The target is the tRNA threonylcarbamoyladenosine biosynthesis protein TsaE from Staphylococcus.

Target sequence: MIKINDLESMAHFAEVLAKHLSTGDIILLNGDLGAGKTTLTQFIGKAIGVKRNINSPTFNIIKSYQGNAFKLHHMDCYRLEDSEEDLGFDEYFEDEAVTLIEWSEFIESFLPNNHLTINIKTINETKRQIEIKAVGEHYQKLKEVVEHDISVD

Starting minibinder, the first parent sequence: SRLEKLERILDIIEQHLEKYGEKYGSAFYRLVIRFQLYFFRFRKYRAARDDDDDDDEEEEEEAFQKAIELARELAEIMNNEELFKALQ

Modelled complex:
């Protein structure tokens, strides 16, 4: 459990996470509406050098941004609903980019088996808790290094 | 150029959705995402065509044609004159 007290704390978490991201990483962002999923995405984008404004892609389901070291794919699956139709998401997942996915439950059957999940729980108007869950050895190492770096700051 | 055409088509779709996106359901948004994925594929193969792989040029053309086909379907649903013009 990582405590987030304010926007500055969220930005710091994003910076620590971004330091350890590499191309091919799949990051699921979970939390209720208003929990801070898009805010965290904006801070991650800033940390990797994205110059464009990052907005919720609610009406534009996938939006891509160029960072300093790699591309960022930002997906918001809210409008897709459950579907058996394969829409070709794997081409984004296999791209030389980091992919951040909001509302991933609507494409759960198409997600890569291995991924990192960031659960953002609202505590009150200003405070959040972050829980990191990892599936696969690569993401387990990513989780451990991020949790370590946050704990020694 | 074909890249400029698809970029304009996407821009028109995005502007339309900012105004009217609430009225469309998931079936429509699946068509939008399919257009985006073929446009992404087109850009990817276009960027790779200086390689010694002739398959990239064939895949680029296929991706372009599929993106245009989806854009025409979207134009009909949206009833958007600017999009119809961009497809000519």
């Amino acid at each position: 459990m990582i405590k987030i007290n304010d926007l500055e704390s969220m930005a710091h978490f994003a910076e620590v996470l971004a330091k350890h991201l590499s191309t091919g990483d799949i990051i699921l962002l979970n939390g209720d509406l208003g929990a801070g999923k898009t805010t965290l995405t904006q801070f991650i984008g800033k940390a990797i050098g994205v110059k464009r404004n990052i907005n919720s892609p609610t009406f534009n389901i996938i939006k891509s941004y160029q960072g300093n070291a790699f591309k960022l794919h930002h997906m918001d699956c809210y409008r897709l609903e459950d579907s058996e139709e394969d829409l070709g998401f794997d081409e984004y997942f296999e791209d030389e980019a980091v992919t951040l996915i909001e509302w991933s439950e609507f494409i759960e059957s198409f997600l890569p088996n291995n991924h990192l999940t960031i659960n953002i729980k609202t505590i009150n108007e200003t405070k959040r808790q972050i829980e990191i869950k990892a599936v696969g050895e690569h993401y387990q190492k990513l989780k451990e290094v991020v949790e370590h770096d946050i704990s020694v700051d | 150029s074909r890249l400029e055409k698809l970029e304009r088509i996407l821009d028109i779709i995005e502007q339309h959705l900012e105004k009217y996106g609430e009225k469309y359901g998931s079936a429509f948004y699946r068509l939008v995402i399919r257009f985006q994925l073929y446009f992404f594929r087109f850009r990817k193969y276009r960027a790779a065509r200086d390689d010694d792989d002739d398959d990239d040029e064939e895949e680029e053309e296929e991706a372009f044609q599929k993106a245009i086909e989806l854009a025409r379907e979207l134009a009909e649903i949206m009833n958007n004159e600017e999009l119809f013009k961009a497809l000519q």

Every structure and every effect on binding described here comes from computation rather than experiment.

Step 1 introduces p.Ser26Asn + p.Tyr29Met + p.Arg41Asn into the binder's second helix, and the modeled complex suggests looser binding. Asn26 trades serine's contacts with target Leu80 and Glu81 for hydrogen bonding to Arg79. Met29 keeps the tyrosine's target partners, Phe59, Ile61 and Arg79, but uncharged Asn41 cannot maintain the salt bridge to target Glu91. Binder Glu14 and Arg30 also lose hydrogen bonds. The lost polar contacts may explain the decline, and the parent sequence stands.

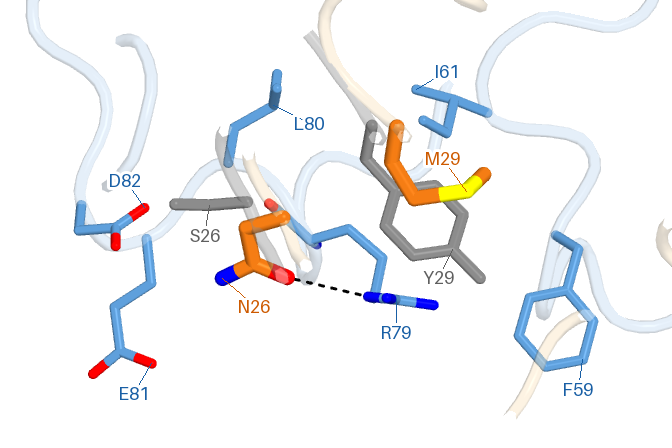
The replacements p.Ser26Asn + p.Tyr29Met near target Phe59, Arg79 and Glu81, with old side chains in gray, new ones in orange and target residues in blue. Throughout, dashed lines are the polar contacts of just the one model drawn; the text counts only contacts that most of the models share.

Step 2 makes p.Gln36Leu + p.Leu37Val in the same helix, which appears to compromise predicted binding. The amide of Gln36 hydrogen-bonds to target Asn60 and the backbone of Ile62, which a leucine side chain cannot do. The shorter Val37 touches target Gly88 and Glu91 but leaves Leu87 and Tyr92. Either change could be responsible, and neither is kept.

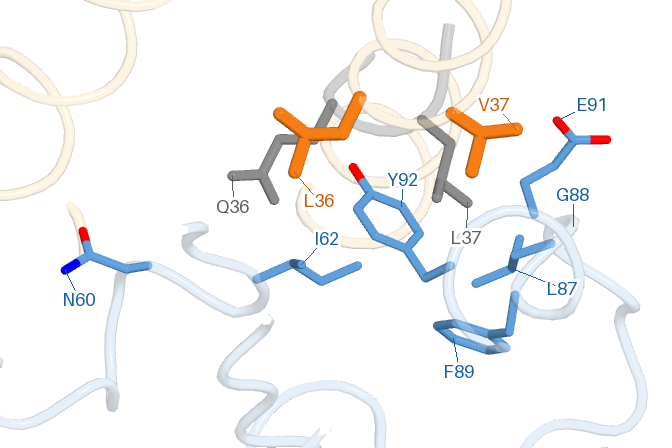
The replacements p.Gln36Leu + p.Leu37Val beside target Asn60, Ile62, Leu87 and Tyr92.

Step 3 tests p.Gln36Phe + p.Arg41Pro + p.Lys44Leu, and our model suggests that recognition of the target is severely hindered. The binder can no longer be placed reliably, so its new contacts are unknown. Proline may distort helix 2 while removing the charge that pairs with target Glu91, and phenylalanine puts a bulky ring where an amide serves. The set is discarded.

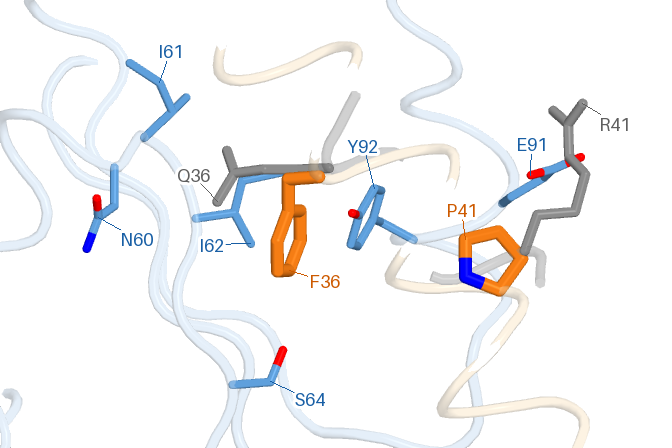
The replacements p.Gln36Phe + p.Arg41Pro with target Asn60, Ile62 and Glu91.

Step 4 moves to helix 1 with p.Leu17Asn + p.Glu18Arg, and predicted target engagement improves. Leu17 only rests against target Phe59, whereas Asn17 keeps that contact and adds a hydrogen bond to its backbone. Arg18 just grazes Phe59, where Glu18 has no lasting contact. Binder Val32 now meets target Asn60, and binder Gln36 switches from the side chain of Asn60 to its backbone. Better pairing with the backbone of this target loop plausibly underlies the gain. Both replacements enter the parent sequence.

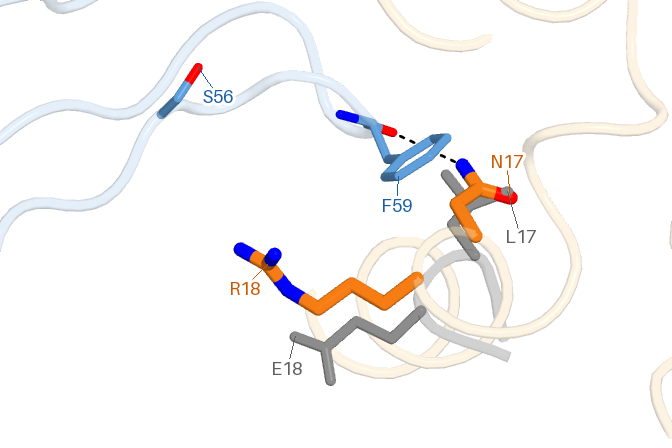
The replacements p.Leu17Asn + p.Glu18Arg beside target Ser56 and Phe59.

Step 5 examines p.Asn17Phe + p.Glu22Asp, also in helix 1: computed binding worsens sharply. Phe17 still lies against target Phe59, but its ring cannot supply the hydrogen bond to the backbone. Asp22 forms a salt bridge with target Arg79 and gives up Phe59. Binder Tyr29 also leaves Phe59, and Val32 leaves target Asn60, suggesting a poorer fit along the loop. The parent sequence is retained.

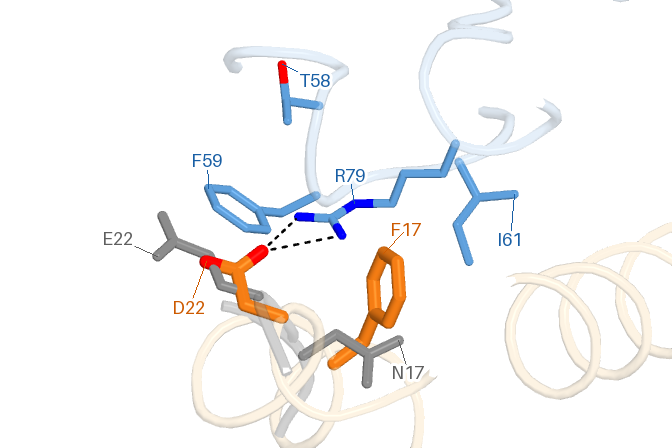
The replacements p.Asn17Phe + p.Glu22Asp near target Thr58, Phe59 and Arg79.

Step 6 combines p.Glu14Asp + p.Tyr29Phe + p.Arg34Leu, and modeling suggests much looser binding. In the parent sequence, Glu14 hydrogen-bonds to target Asn60, Tyr29 sits among target Phe59, Ile61 and Arg79, and Arg34 lies against target Leu87. The variant yields no dependable complex, so contacts cannot show whether the shorter acid, the missing hydroxyl or the lost charge matters most. It is dropped.

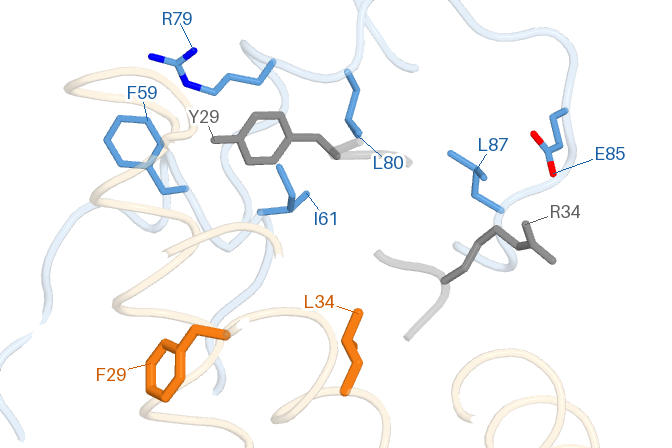
The replacements p.Tyr29Phe + p.Arg34Leu laid onto the parent sequence's pose, with target Phe59, Arg79, Glu85 and Leu87.

Step 7 applies p.Ser26Phe + p.Tyr29Phe + p.Gln36Tyr, which in the calculations appears to compromise binding greatly. Again the binder's position is uncertain. Aromatic rings replace smaller polar side chains at position 26, facing target Leu80 and Glu81, and at position 36, facing the backbone of Asn60 and Ile62. Crowding is a reasonable but unconfirmed explanation, and nothing is carried forward.

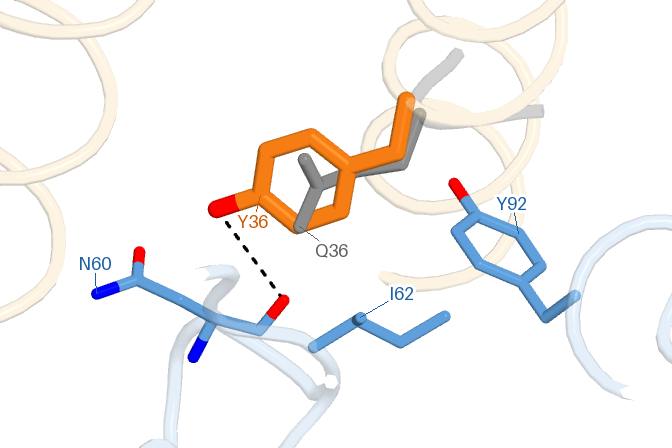
The replacement p.Gln36Tyr beside target Asn60, Ile62 and Tyr92.

Step 8 introduces p.Leu10Gln + p.Ile33Ala + p.Gln36Asn, and our model suggests enhanced recognition of the target. Gln10 brushes target Asn60 and Lys63 from a previously unengaged position. Ala33 gives up target Ile62 but retains Ile61 and Leu87. Asn36 likewise releases Ile62 while still hydrogen-bonding to the backbone of target Asn60.

In helix 1, Arg18 now settles against target Phe59 and bonds to the backbone of Ser56, and Glu22 pairs with target Arg79. Some contacts lapse, including the hydrogen bond from Glu14 to target Asn60. Smaller side chains on helix 2 may let helix 1 seat better, although no single replacement can be credited. All three join the parent sequence.

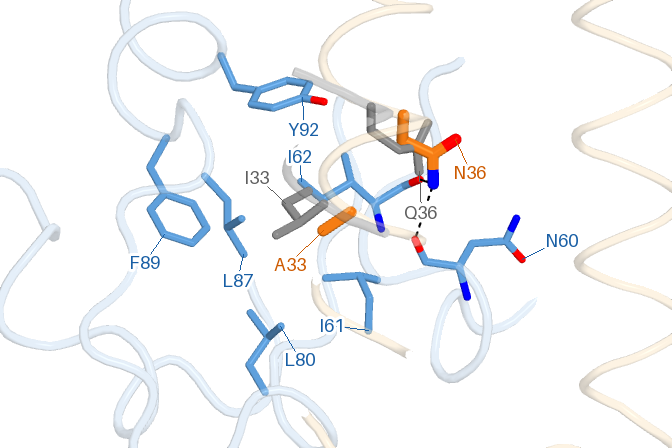
The replacements p.Ile33Ala + p.Gln36Asn among target Asn60, Ile61, Ile62 and Leu87.

Step 9 makes p.Leu37Tyr + p.Phe84Leu, and predicted engagement is comparable to that of the parent sequence. Leu37 now touches only target Gly88, while Tyr37 also reaches Glu91 and Tyr92 and hydrogen-bonds to Glu91. Position 84, in helix 4, makes no persistent target contact with either side chain. Additional contacts thus need not bring a net gain, and the pair is not adopted.

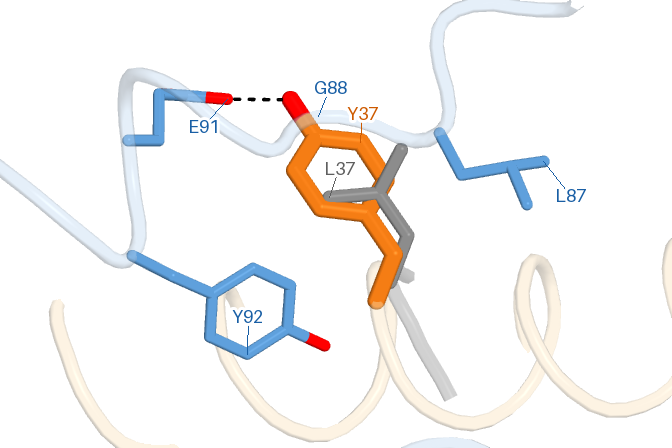
The replacement p.Leu37Tyr beside target Gly88, Glu91 and Tyr92.

Step 10 concerns p.Glu14Asp + p.Ser26Arg + p.Tyr29Phe: computed binding worsens. The shorter Asp14 stays against target Asn60 but loses glutamate's salt bridge with Lys63. Arg26 abandons serine's contact with target Leu80 in favor of Glu81 and a salt bridge with Asp82. Phe29 keeps the tyrosine's partners, while binder Arg18 slips off target Phe59. The contacts cast more suspicion on positions 14 and 26 than on 29, and the parent sequence stays.

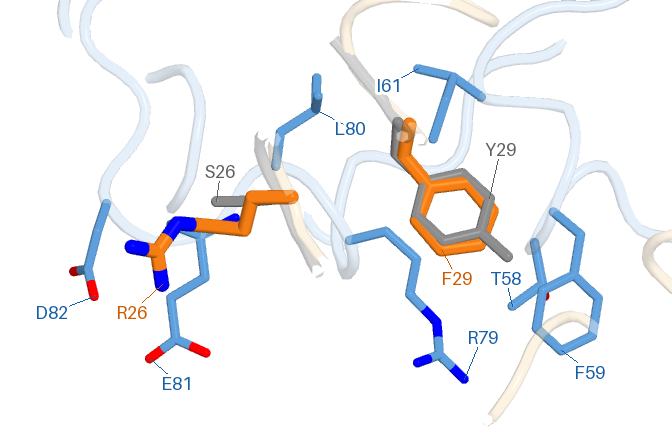
The replacements p.Ser26Arg + p.Tyr29Phe near target Phe59, Leu80, Glu81 and Asp82.

Step 11 pairs p.Glu14Asp + p.Arg41Lys, and the modeled complex suggests far looser binding. Both replacements preserve charge, and the respective salt bridges to target Lys63 and Glu91 survive. Binder Arg18, however, loses its hold on target Ser56 and Phe59, while helix 2 gains contacts, including a salt bridge from Lys44 to Glu91. Shorter side chains may shift the binder as they reach for their partners, but the contacts do not explain so large a decline. The pair is rejected.

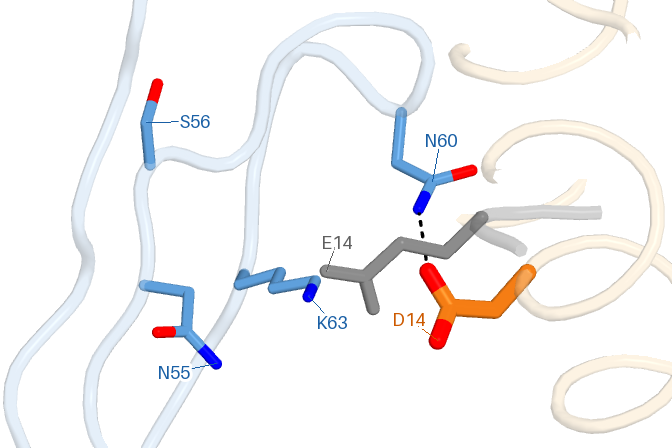
The replacement p.Glu14Asp with target Ser56, Asn60 and Lys63.

Step 12 tests p.Ser26Arg + p.Tyr29Phe, which appears to compromise predicted binding. Arg26 again leaves target Leu80, this time pairing with Glu81. Phe29 preserves the ring's contacts, and binder Arg18 comes away from target Phe59. Since Glu14 is intact here, this pair is unfavorable even without the aspartate of step 10, despite its new salt bridge. It is not kept.

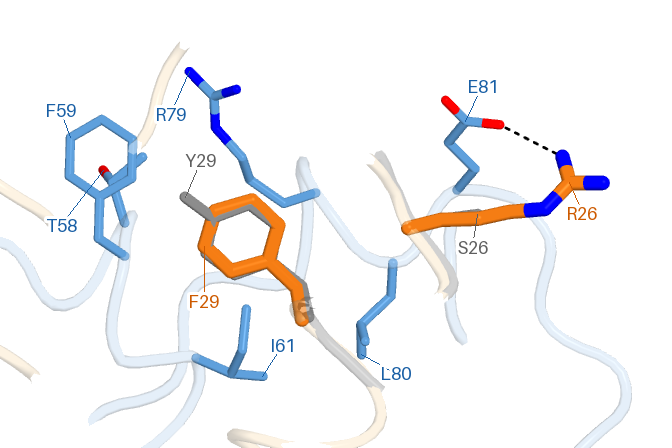
The replacements p.Ser26Arg + p.Tyr29Phe beside target Phe59, Arg79, Leu80 and Glu81.

Step 13 combines p.Tyr29Phe + p.Leu37Tyr, and our model suggests that recognition is essentially unaffected. Phe29 still meets target Phe59, Ile61 and Arg79, and Tyr37 again hydrogen-bonds to target Glu91. The hydroxyl at position 29 seems dispensable here, making Arg26 the likelier liability in step 12. Binder Arg18 and Ser26 lose their packing against target Phe59 and Leu80, respectively, so those losses need not be decisive. The parent sequence is unchanged.

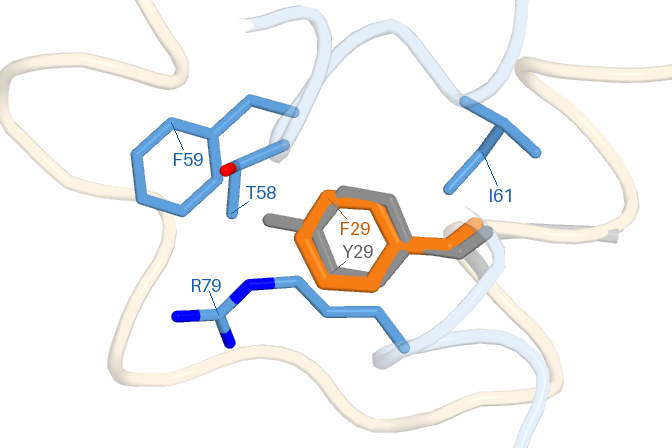
The replacement p.Tyr29Phe among target Phe59, Ile61 and Arg79.

Step 14 applies p.Glu7Tyr + p.Tyr29Phe + p.Leu37Tyr, and predicted engagement remains about level with the parent sequence. Tyr7, in helix 1, only skims target Arg52, where Glu7 has no stable partner. Phe29 and Tyr37 behave much as before. Binder Lys44 gains a salt bridge to target Glu91, and Ala33 loses target Leu87. Position 7 seems too peripheral to matter much, and the variant is set aside.

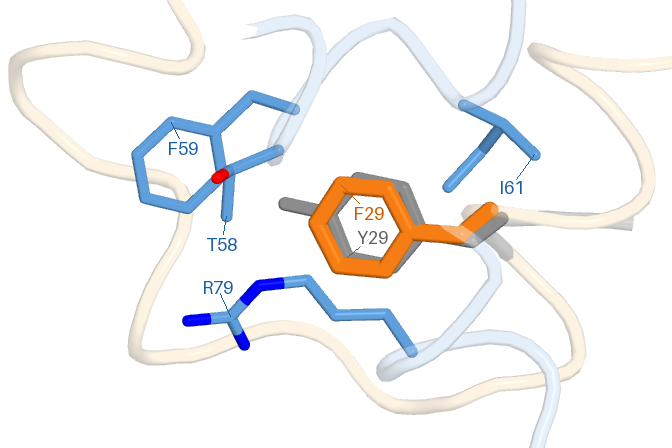
The replacement p.Tyr29Phe with target Thr58, Phe59, Ile61 and Arg79.

Step 15 examines p.Glu14Asp + p.Tyr29Met: computed binding worsens. Asp14 retains target Asn60 and Lys63, and Met29 retains the tyrosine's partners, so the local contacts offer no explanation. Elsewhere, binder Arg18 lets go of target Ser56 and Phe59, and Ser26 leaves target Leu80, while the backbones of binder Gly21 and Tyr24 bond to target Arg79. Either replacement might cause this rearrangement, and neither is adopted.

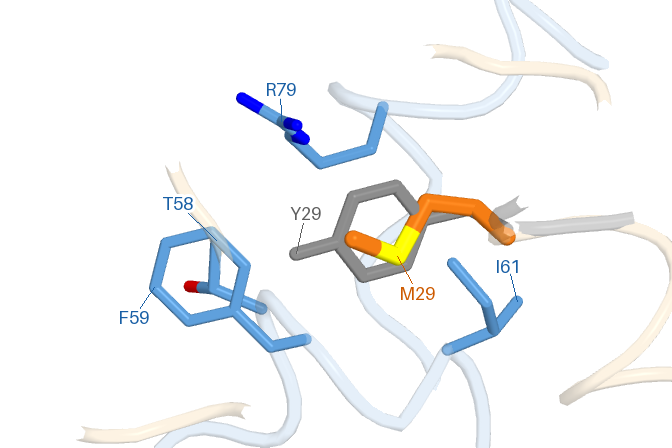
The replacement p.Tyr29Met among target Phe59, Ile61 and Arg79.

The best design is the one from step 8, carrying p.Leu10Gln + p.Leu17Asn + p.Glu18Arg + p.Ile33Ala + p.Gln36Asn. It is predicted to bind far better than the starting design, with a confidently modeled interface.

Final sequence: SRLEKLERIQDIIEQHNRKYGEKYGSAFYRLVARFNLYFFRFRKYRAARDDDDDDDEEEEEEAFQKAIELARELAEIMNNEELFKALQ

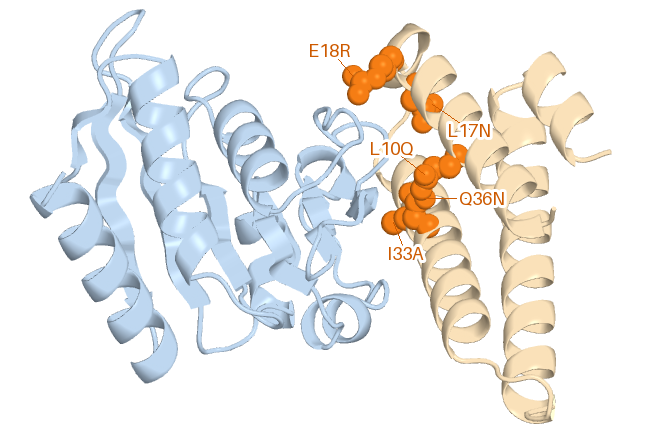
The final complex, with the target in pale blue, the binder in pale orange and side chains that differ from the start as orange spheres.

The predictions favor a binder that offers hydrogen bonds to the backbone of the target's loop: Asn17 to Phe59, Arg18 to Ser56 and Asn36 to Asn60. Nonpolar packing accompanies these bonds. An aromatic ring at binder position 29 covers target Phe59, Ile61 and Arg79, a small Ala33 fits against target Ile61 and Leu87, and Phe40, never varied, lies on target His73, Glu91, Tyr92 and Asp95. Position 37 accepts leucine or tyrosine. Long charged side chains complete the interface, with binder Glu14 and Glu22 meeting target Lys63 and Arg79, binder Arg30 and Arg34 meeting target Glu85, and binder Arg41 meeting target Glu91.

Because the replacements come in groups, the cautions are inferences. The predictions favor keeping a small serine at binder position 26, avoiding hydrophobic or aromatic side chains at 17 and 36, and keeping proline out of helix 2. They also argue against methionine at 29 and against shortening Glu14 or Arg41, even when the charge is preserved.